# Side-chain swaps in a minibinder against a Roadblock/LAMTOR2 domain protein

The binder covers a helical face of the target, where leucine and isoleucine side chains lie among polar and charged ones, along with neighbouring loops and strands. The target is a Roadblock/LAMTOR2 domain-containing protein from Nitrososphaera sp., and the binder is a helical protein of 64 residues.

Target sequence: MSHAFVRYAEREFDGLCRRVCEMDDGILAVVISEGSELVGTCLRKGFPVPSKQKLATMLLQAEIVFSIARASEDFHGKARHAILRYANLDEHLFPISAEDRRMMIVSTRPEAMDAELIEKAASIAAAGKEHDKPVLEE

Starting binder sequence: MIKLTPFQKEAQKKLIEHIVDDFIEIHEANGDLTEEIVDIFVDILVENFPGVTPEEVLELLKER

Computed backbone of the complex, before any changes:
């Protein structure tokens, strides 16, 4: 009954997602995952909210795409970012610390994120390592 | 029915093994390697890789 009061960590990752979302009007949704768990979200008003099943599928698809990209790291060095360009949407994948097994996924209007915004998003995602500290201590 | 050459089959097998290894590493570390997540993972692989069966992916998962 009282366990509903222990969800403090979700709020902190929601804040990080909101920072990325607010960087540009063309950013439509930001999520942060840890494996199959969603640890942060920010969806711009009017962006469709996926069902739990659809979200899990999207997160695993993104994980698999980046796993494929990592298969070439012995030739190209560490994979840091991937873009899936659809007709109506760009999906940006940012791996966050291998130890944390986190990924940030940013959905944007086509071509909304230029190189400068990509670097800013990556910087904000890297700061998410500092949010890895136990929130329960506070 | 999609048919792969022997070279294509071997390349696909190596890639799928890599994907399975990463999947296990990530989800064991996060403590969320559940039947539900495995089923979704298997479905994604079967839908997106020609000729891959659920039995093949499940066998790779068991070997790890």
């Amino acid at each position: 009954m009282s366990h509903a009061f222990v969800r403090y960590a979700e709020r902190e990752f929601d804040g990080l997602c909101r920072r990325v979302c607010e960087m540009d009007d063309g950013i439509l949704a930001v999520v942060i995952s840890e494996g199959s768990e969603l640890v942060g979200t920010c969806l711009r008003k009017g962006f469709p909210v996926p069902s739990k099943q659809k979200l899990a599928t999207m997160l695993l698809q993104a994980e698999i795409v980046f796993s494929i990209a990592r298969a070439s790291e012995d030739f190209h060095g560490k994979a840091r970012h991937a873009i899936l360009r659809y007709a109506n949407l760009d999906e940006h994948l940012f791996p966050i610390s291998a130890e944390d097994r986190r990924m940030m996924i940013v959905s944007t209007r086509p071509e909304a994120m230029d190189a400068e915004l990509i670097e800013k998003a990556a910087s904000i995602a890297a700061a998410g390592k500092e949010h890895d500290k136990p929130v329960l201590e506070e | 029915m999609i048919k792969l050459t022997p070279f294509q089959k071997e390349a696909q097998k190596k890639l799928i093994e890599h994907i399975v290894d990463d999947f296990i590493e990530i989800h064991e570390a996060n403590g969320d390697l559940t039947e539900e997540i495995v089923d979704i993972f298997v479905d994604i692989l079967v839908e997106n890789f020609p000729g891959v069966t659920p039995e093949e992916v499940l066998e790779l998962l068991k070997e790890r």

All structures and binding effects described here are computed, not measured. Each round is compared with the working design, the best one so far. Swaps always refer to binder residues.

## Round 1: H18F, H27Y

Together, H18F and H27Y appear detrimental to predicted binding. Both sit in helix 1, where H18 hydrogen-bonds to the backbone of target S67 and H27 to target E63. The variant cannot be placed reliably on the target, so its contacts are unknown and the starting design stays.

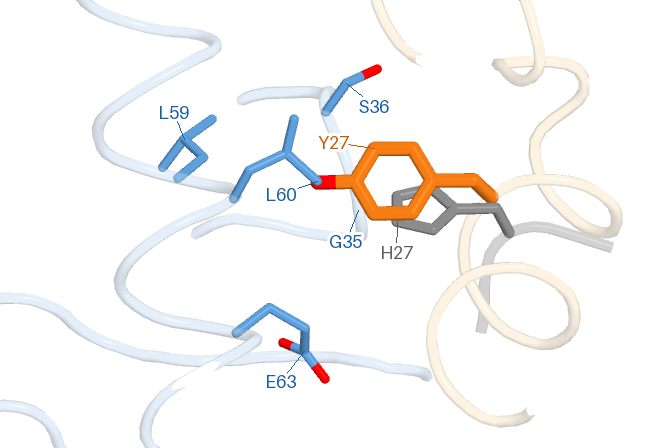
H27Y near target G35, S36, L60 and E63, with the old side chain gray, the new one orange and target residues blue. These views use one predicted model apiece and draw its polar contacts as dashes; the description keeps to bonds found in a majority of the models.

## Round 2: N30A, D32T

The N30A/D32T variant shows better predicted binding. N30, late in helix 1, only grazes the target, whereas A30 rests against target E34. In the following loop, D32 hydrogen-bonds to target S36, while T32 instead lies against target E37. Removing a negative charge near two glutamates may help, though neither swap is tested alone. Both enter the working design.

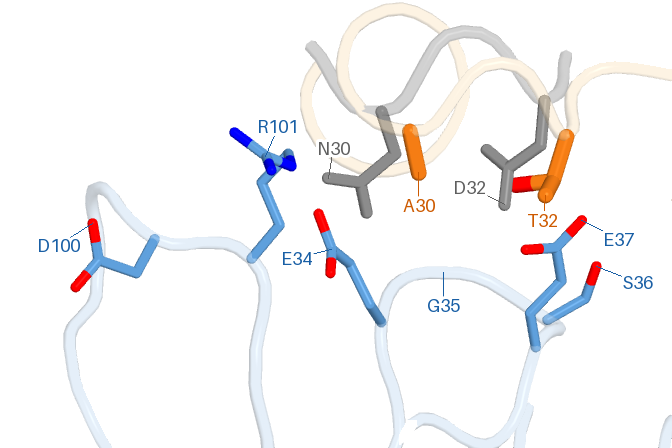
D32T and N30A near target E34, G35, S36 and E37.

## Round 3: H18F, H27Y

The computed effect of H18F and H27Y on binding, now judged against the updated working design, is a reduction. F18 contacts target R70 and A71 but cannot make the histidine's hydrogen bonds to S67. Y27 trades a hydrogen bond to target E63 for one to S36, and reaches L60. Binder I37 loses its hold on target S36 and L60, while T32 and F41 gain contacts, suggesting that the larger ring disturbs the local fit. The pair is not kept.

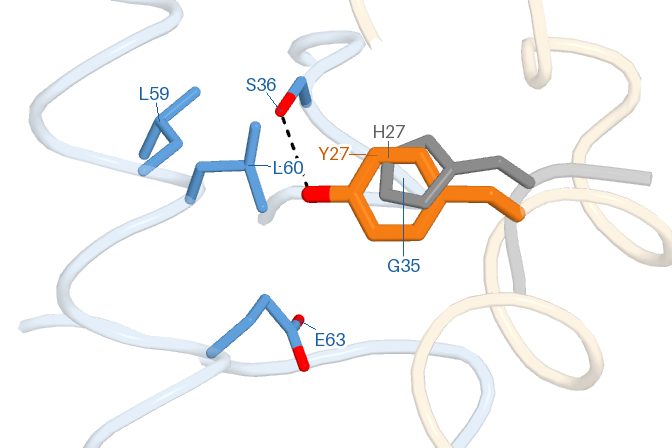
H27Y among target G35, S36, L59, L60 and E63.

## Round 4: I26R, H27Y

Predicted affinity for the target decreases following I26R and H27Y. In the working design, I26 of helix 1 lies against target E63 and R101. An arginine there could meet both opposite and like charges, but no dependable complex emerges to show how it settles. The working design stands.

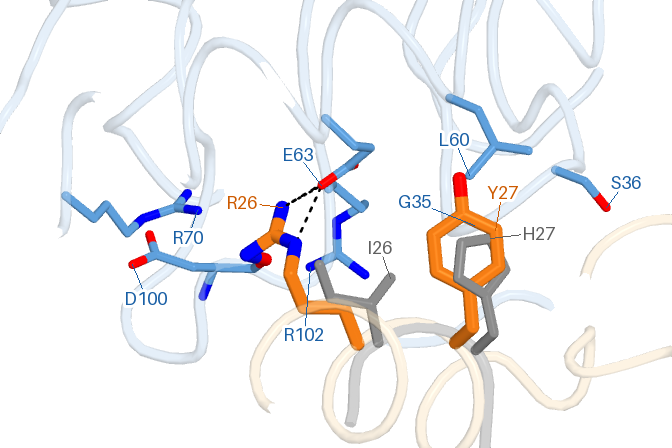
H27Y and I26R near target S36, L60, E63 and R70.

## Round 5: F23V, H27Y

F23V with H27Y appears unfavorable for modelled binding. F23, one helical turn before position 27, covers target L60, and valine offers much less nonpolar surface. With the variant's position uncertain, the cause remains open, and neither swap is adopted.

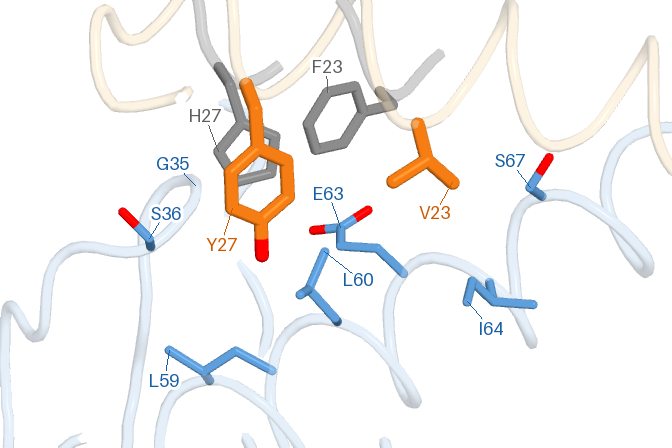
H27Y and F23V near target L60, E63 and I64.

## Round 6: H18Q, H27Y, A30N, I44L

The H18Q/H27Y/A30N/I44L variant shows much poorer predicted binding. Besides replacing both histidines and undoing N30A, it reshapes I44 of helix 2, which touches target L60, Q61 and I64. Leucine is equally nonpolar but branches differently. No trustworthy placement is found, no single swap can be blamed, and all are dropped.

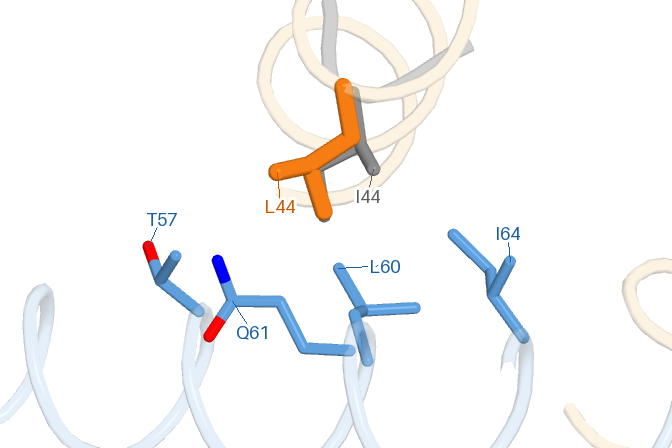
I44L beside target T57, L60, Q61 and I64.

## Round 7: I26R, H27Y, E59Q

The predicted effect of I26R, H27Y and E59Q on binding is a large reduction. This is the round 4 variant with one negative charge removed from helix 3. Binder E59 has no lasting contact with the target and the variant's placement is unresolved, so contacts do not explain the steeper loss. The set is discarded.

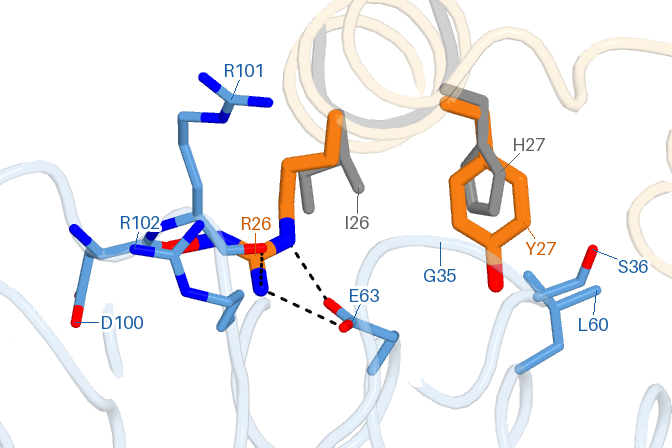
H27Y and I26R near target S36, L60, E63 and R101.

## Round 8: H18E, I44T

Computed affinity falls sharply following H18E and I44T, and no reliable complex forms. Glutamate replaces the histidine bonded to target S67, while threonine puts a shorter, polar side chain where I44 covers target L60 and I64. Poorer burial of that nonpolar patch is a plausible cause. Neither swap is retained.

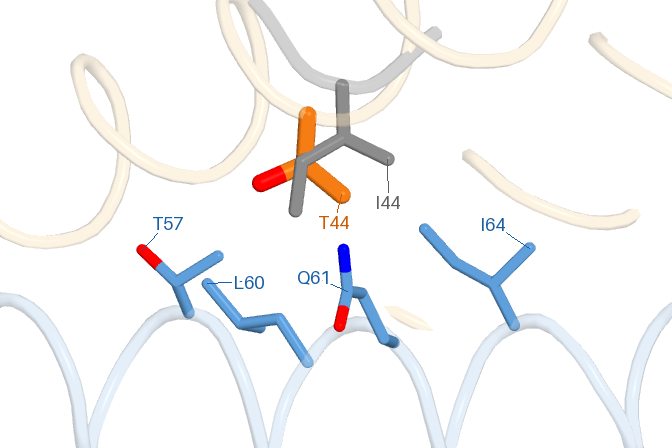
I44T beside target L60, Q61 and I64.

## Round 9: L15A, H18N, I26T, L45F

L15A, H18N, I26T and L45F together appear highly detrimental to predicted binding. The first three shrink helix 1 side chains that meet target I68, S67 and E63, respectively. The fourth enlarges a helix 2 residue that only brushes target I64. Lost contact area or altered helix packing could be responsible, but the binding geometry is unclear. The working design is unchanged.

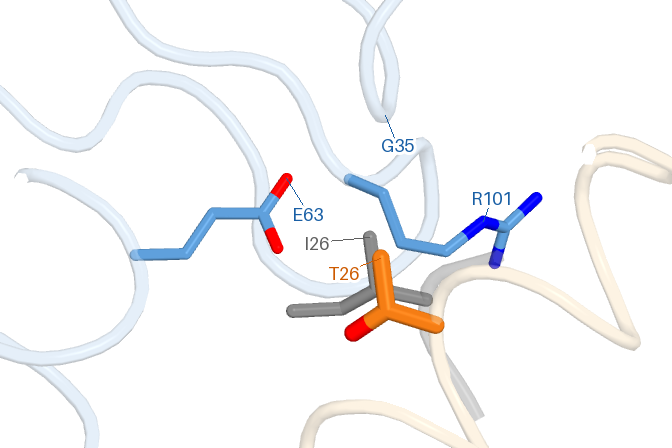
I26T near target G35, E63 and R101.

## Round 10: I19H, F23Y, I40V, I44F

The I19H/F23Y/I40V/I44F variant shows far poorer modelled binding and is rejected. All four original residues cover the target's nonpolar strip of L60, I64 and I68, with I40 also touching T57. The swaps add polar groups on helix 1 and redistribute bulk on helix 2. This probably spoils the fit, although there is no credible complex to inspect.

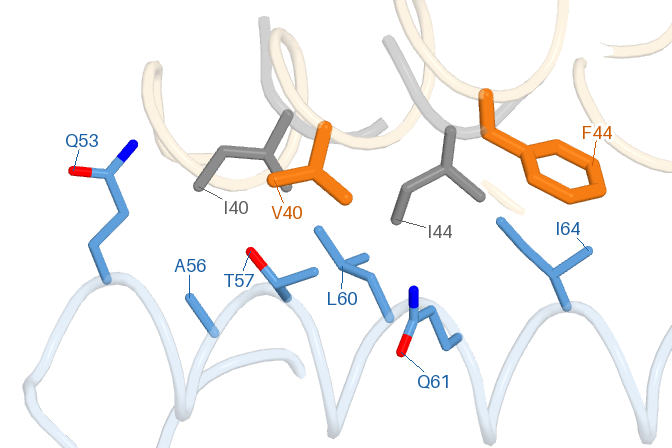
I44F and I40V, with the variant laid onto the earlier design's pose, near target T57, L60, Q61 and I64.

## Round 11: F23V, I24V, I26R, H27Y

The computed effect of F23V, I24V, I26R and H27Y on binding is a large improvement. V23 contacts target E63 and I64 in place of L60, which Y27 and binder F41 now reach. Y27 loses the histidine's hydrogen bond to target E63 but still lies against it. R26 forms a salt bridge with E63 and leans on target R70 and R101, despite their like charge. Position 24 makes no sustained target contact before or after.

Y27 fares poorly with R26 alone or V23 alone, so the gain seems to depend on the combination. Valine may leave room for tyrosine while arginine takes over as the partner of E63, and an indirect role for V24 cannot be excluded. All four swaps join the working design.

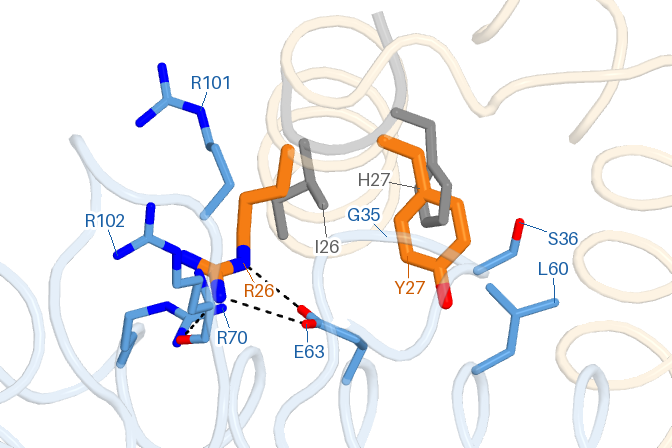
H27Y and I26R among target G35, S36, L60, E63, R70 and R101.

## Round 12: F7E, H18F, L61V

Predicted affinity increases following F7E, H18F and L61V. F18 again gives up the hydrogen bonds to target S67 and lies against R70 and A71, where an aromatic ring can cover the arginine's long side chain and the alanine's methyl group. Binder I44 regains the contact with target Q61 that it lost in round 11, while V23 loses I64. Positions 7 (helix 1) and 61 (helix 3) have no persistent target contacts but could act through the fold, so F18 cannot take sole credit. All three are carried forward.

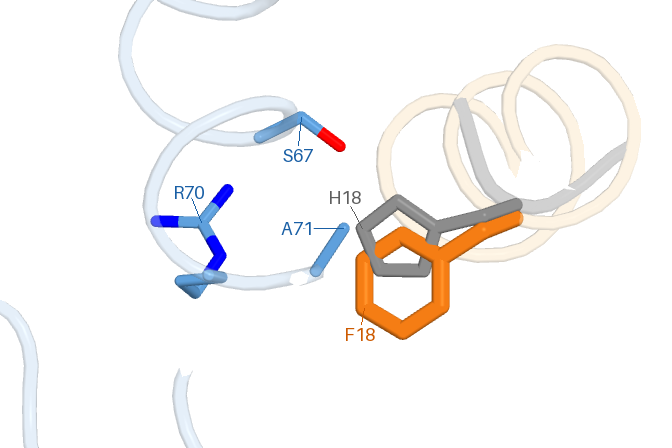
H18F beside target S67, R70 and A71.

## Round 13: L15A, A29P, I37M, L45A

L15A, A29P, I37M and L45A appear strongly detrimental to computed binding. Of the original residues, only I37 in helix 2 has substantial target contacts, with S36 and L60. Proline may distort helix 1, and the two alanines may weaken the binder's own core. The variant finds no clear position on the target and is set aside.

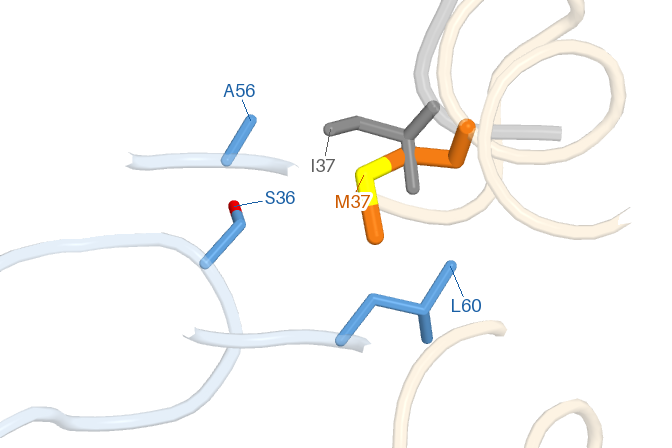
I37M near target S36, A56 and L60.

## Round 14: I19F, V23I

The I19F/V23I variant shows much poorer predicted binding. I19 fits against target I64 and I68, and V23 against E63. Enlarging both on the same face of helix 1 may crowd the interface, though no dependable model confirms this. The working design keeps the smaller residues.

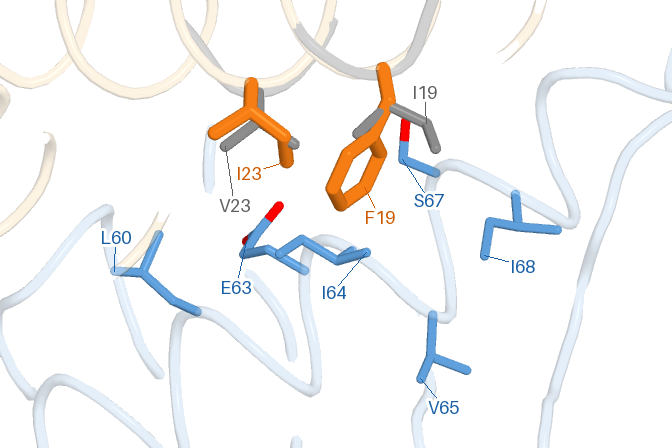
I19F and V23I, with the variant laid onto the earlier design's pose, near target E63, I64, S67 and I68.

## Round 15: F18Y, I19F

The modelled effect of F18Y and I19F on binding is a large reduction, with the complex left uncertain. F18Y adds a hydroxyl to the ring beside target R70 and A71. I19F is shared with round 14, which suggests, without isolating it, that a ring suits the space by target I64 and I68 poorly. Neither is kept.

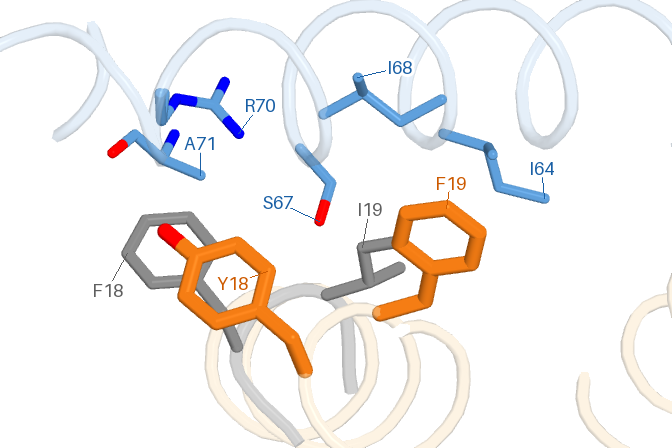
I19F and F18Y near target I64, I68, R70 and A71.

## Round 16: A30G, F41I, F49Y

Predicted affinity drops steeply following A30G, F41I and F49Y. Glycine removes the methyl group touching target E34 and may loosen helix 1. Isoleucine shortens the helix 2 side chain spanning target L60 and I64, and tyrosine adds polarity to a loop residue that skims target I68. Without a reliable placement these effects cannot be separated, and the swaps are dropped.

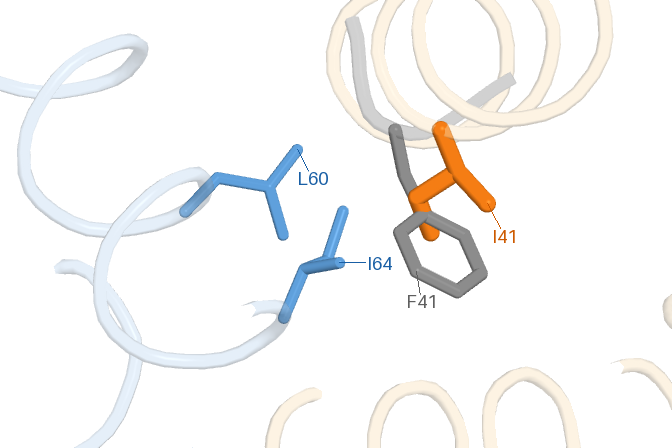
F41I beside target L60 and I64.

## The final design

The best design overall is that of round 12, carrying F7E, H18F, F23V, I24V, I26R, H27Y, N30A, D32T and L61V. Its interface is modelled with confidence, and its predicted binding is far better than that of the start.

Final binder sequence: MIKLTPEQKEAQKKLIEFIVDDVVERYEAAGTLTEEIVDIFVDILVENFPGVTPEEVLELVKER

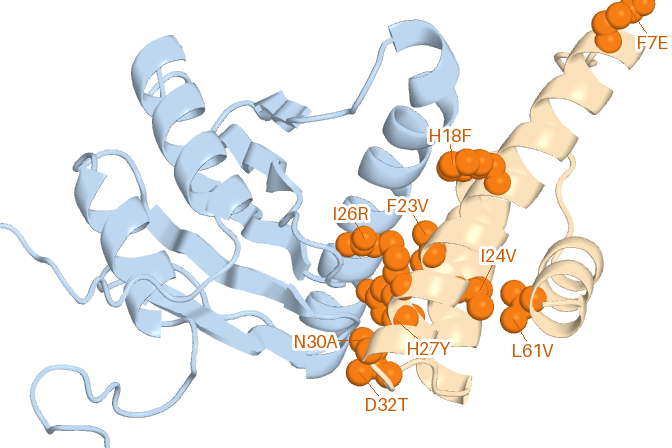
The whole final complex, with the target pale blue, the binder pale orange and side chains that differ from the start as orange spheres.

## What the target wants from a binder

The predictions favor close-fitting nonpolar side chains over the target's L60, I64 and I68, supplied by binder I19, I37, I40, F41 and I44. At one end of this strip, binder F18 covers target R70 and A71, while the acidic D22 hydrogen-bonds to S67 and forms a salt bridge with R70.

Around target E63, they favor a set: a small nonpolar residue at binder position 23, arginine at 26 for the salt bridge, and tyrosine at 27, which covers L60 and hydrogen-bonds to the backbone of G35. Beside the target's E34 and E37, small uncharged residues such as binder A30 and T32 do well.

The predictions argue against introducing Y27 without its accompanying swaps, adding bulk at binder position 19, putting polar groups over the nonpolar strip, or reshaping the contact residues of helix 2. Because every swap is tested alongside others, these preferences apply to combinations more firmly than to single residues.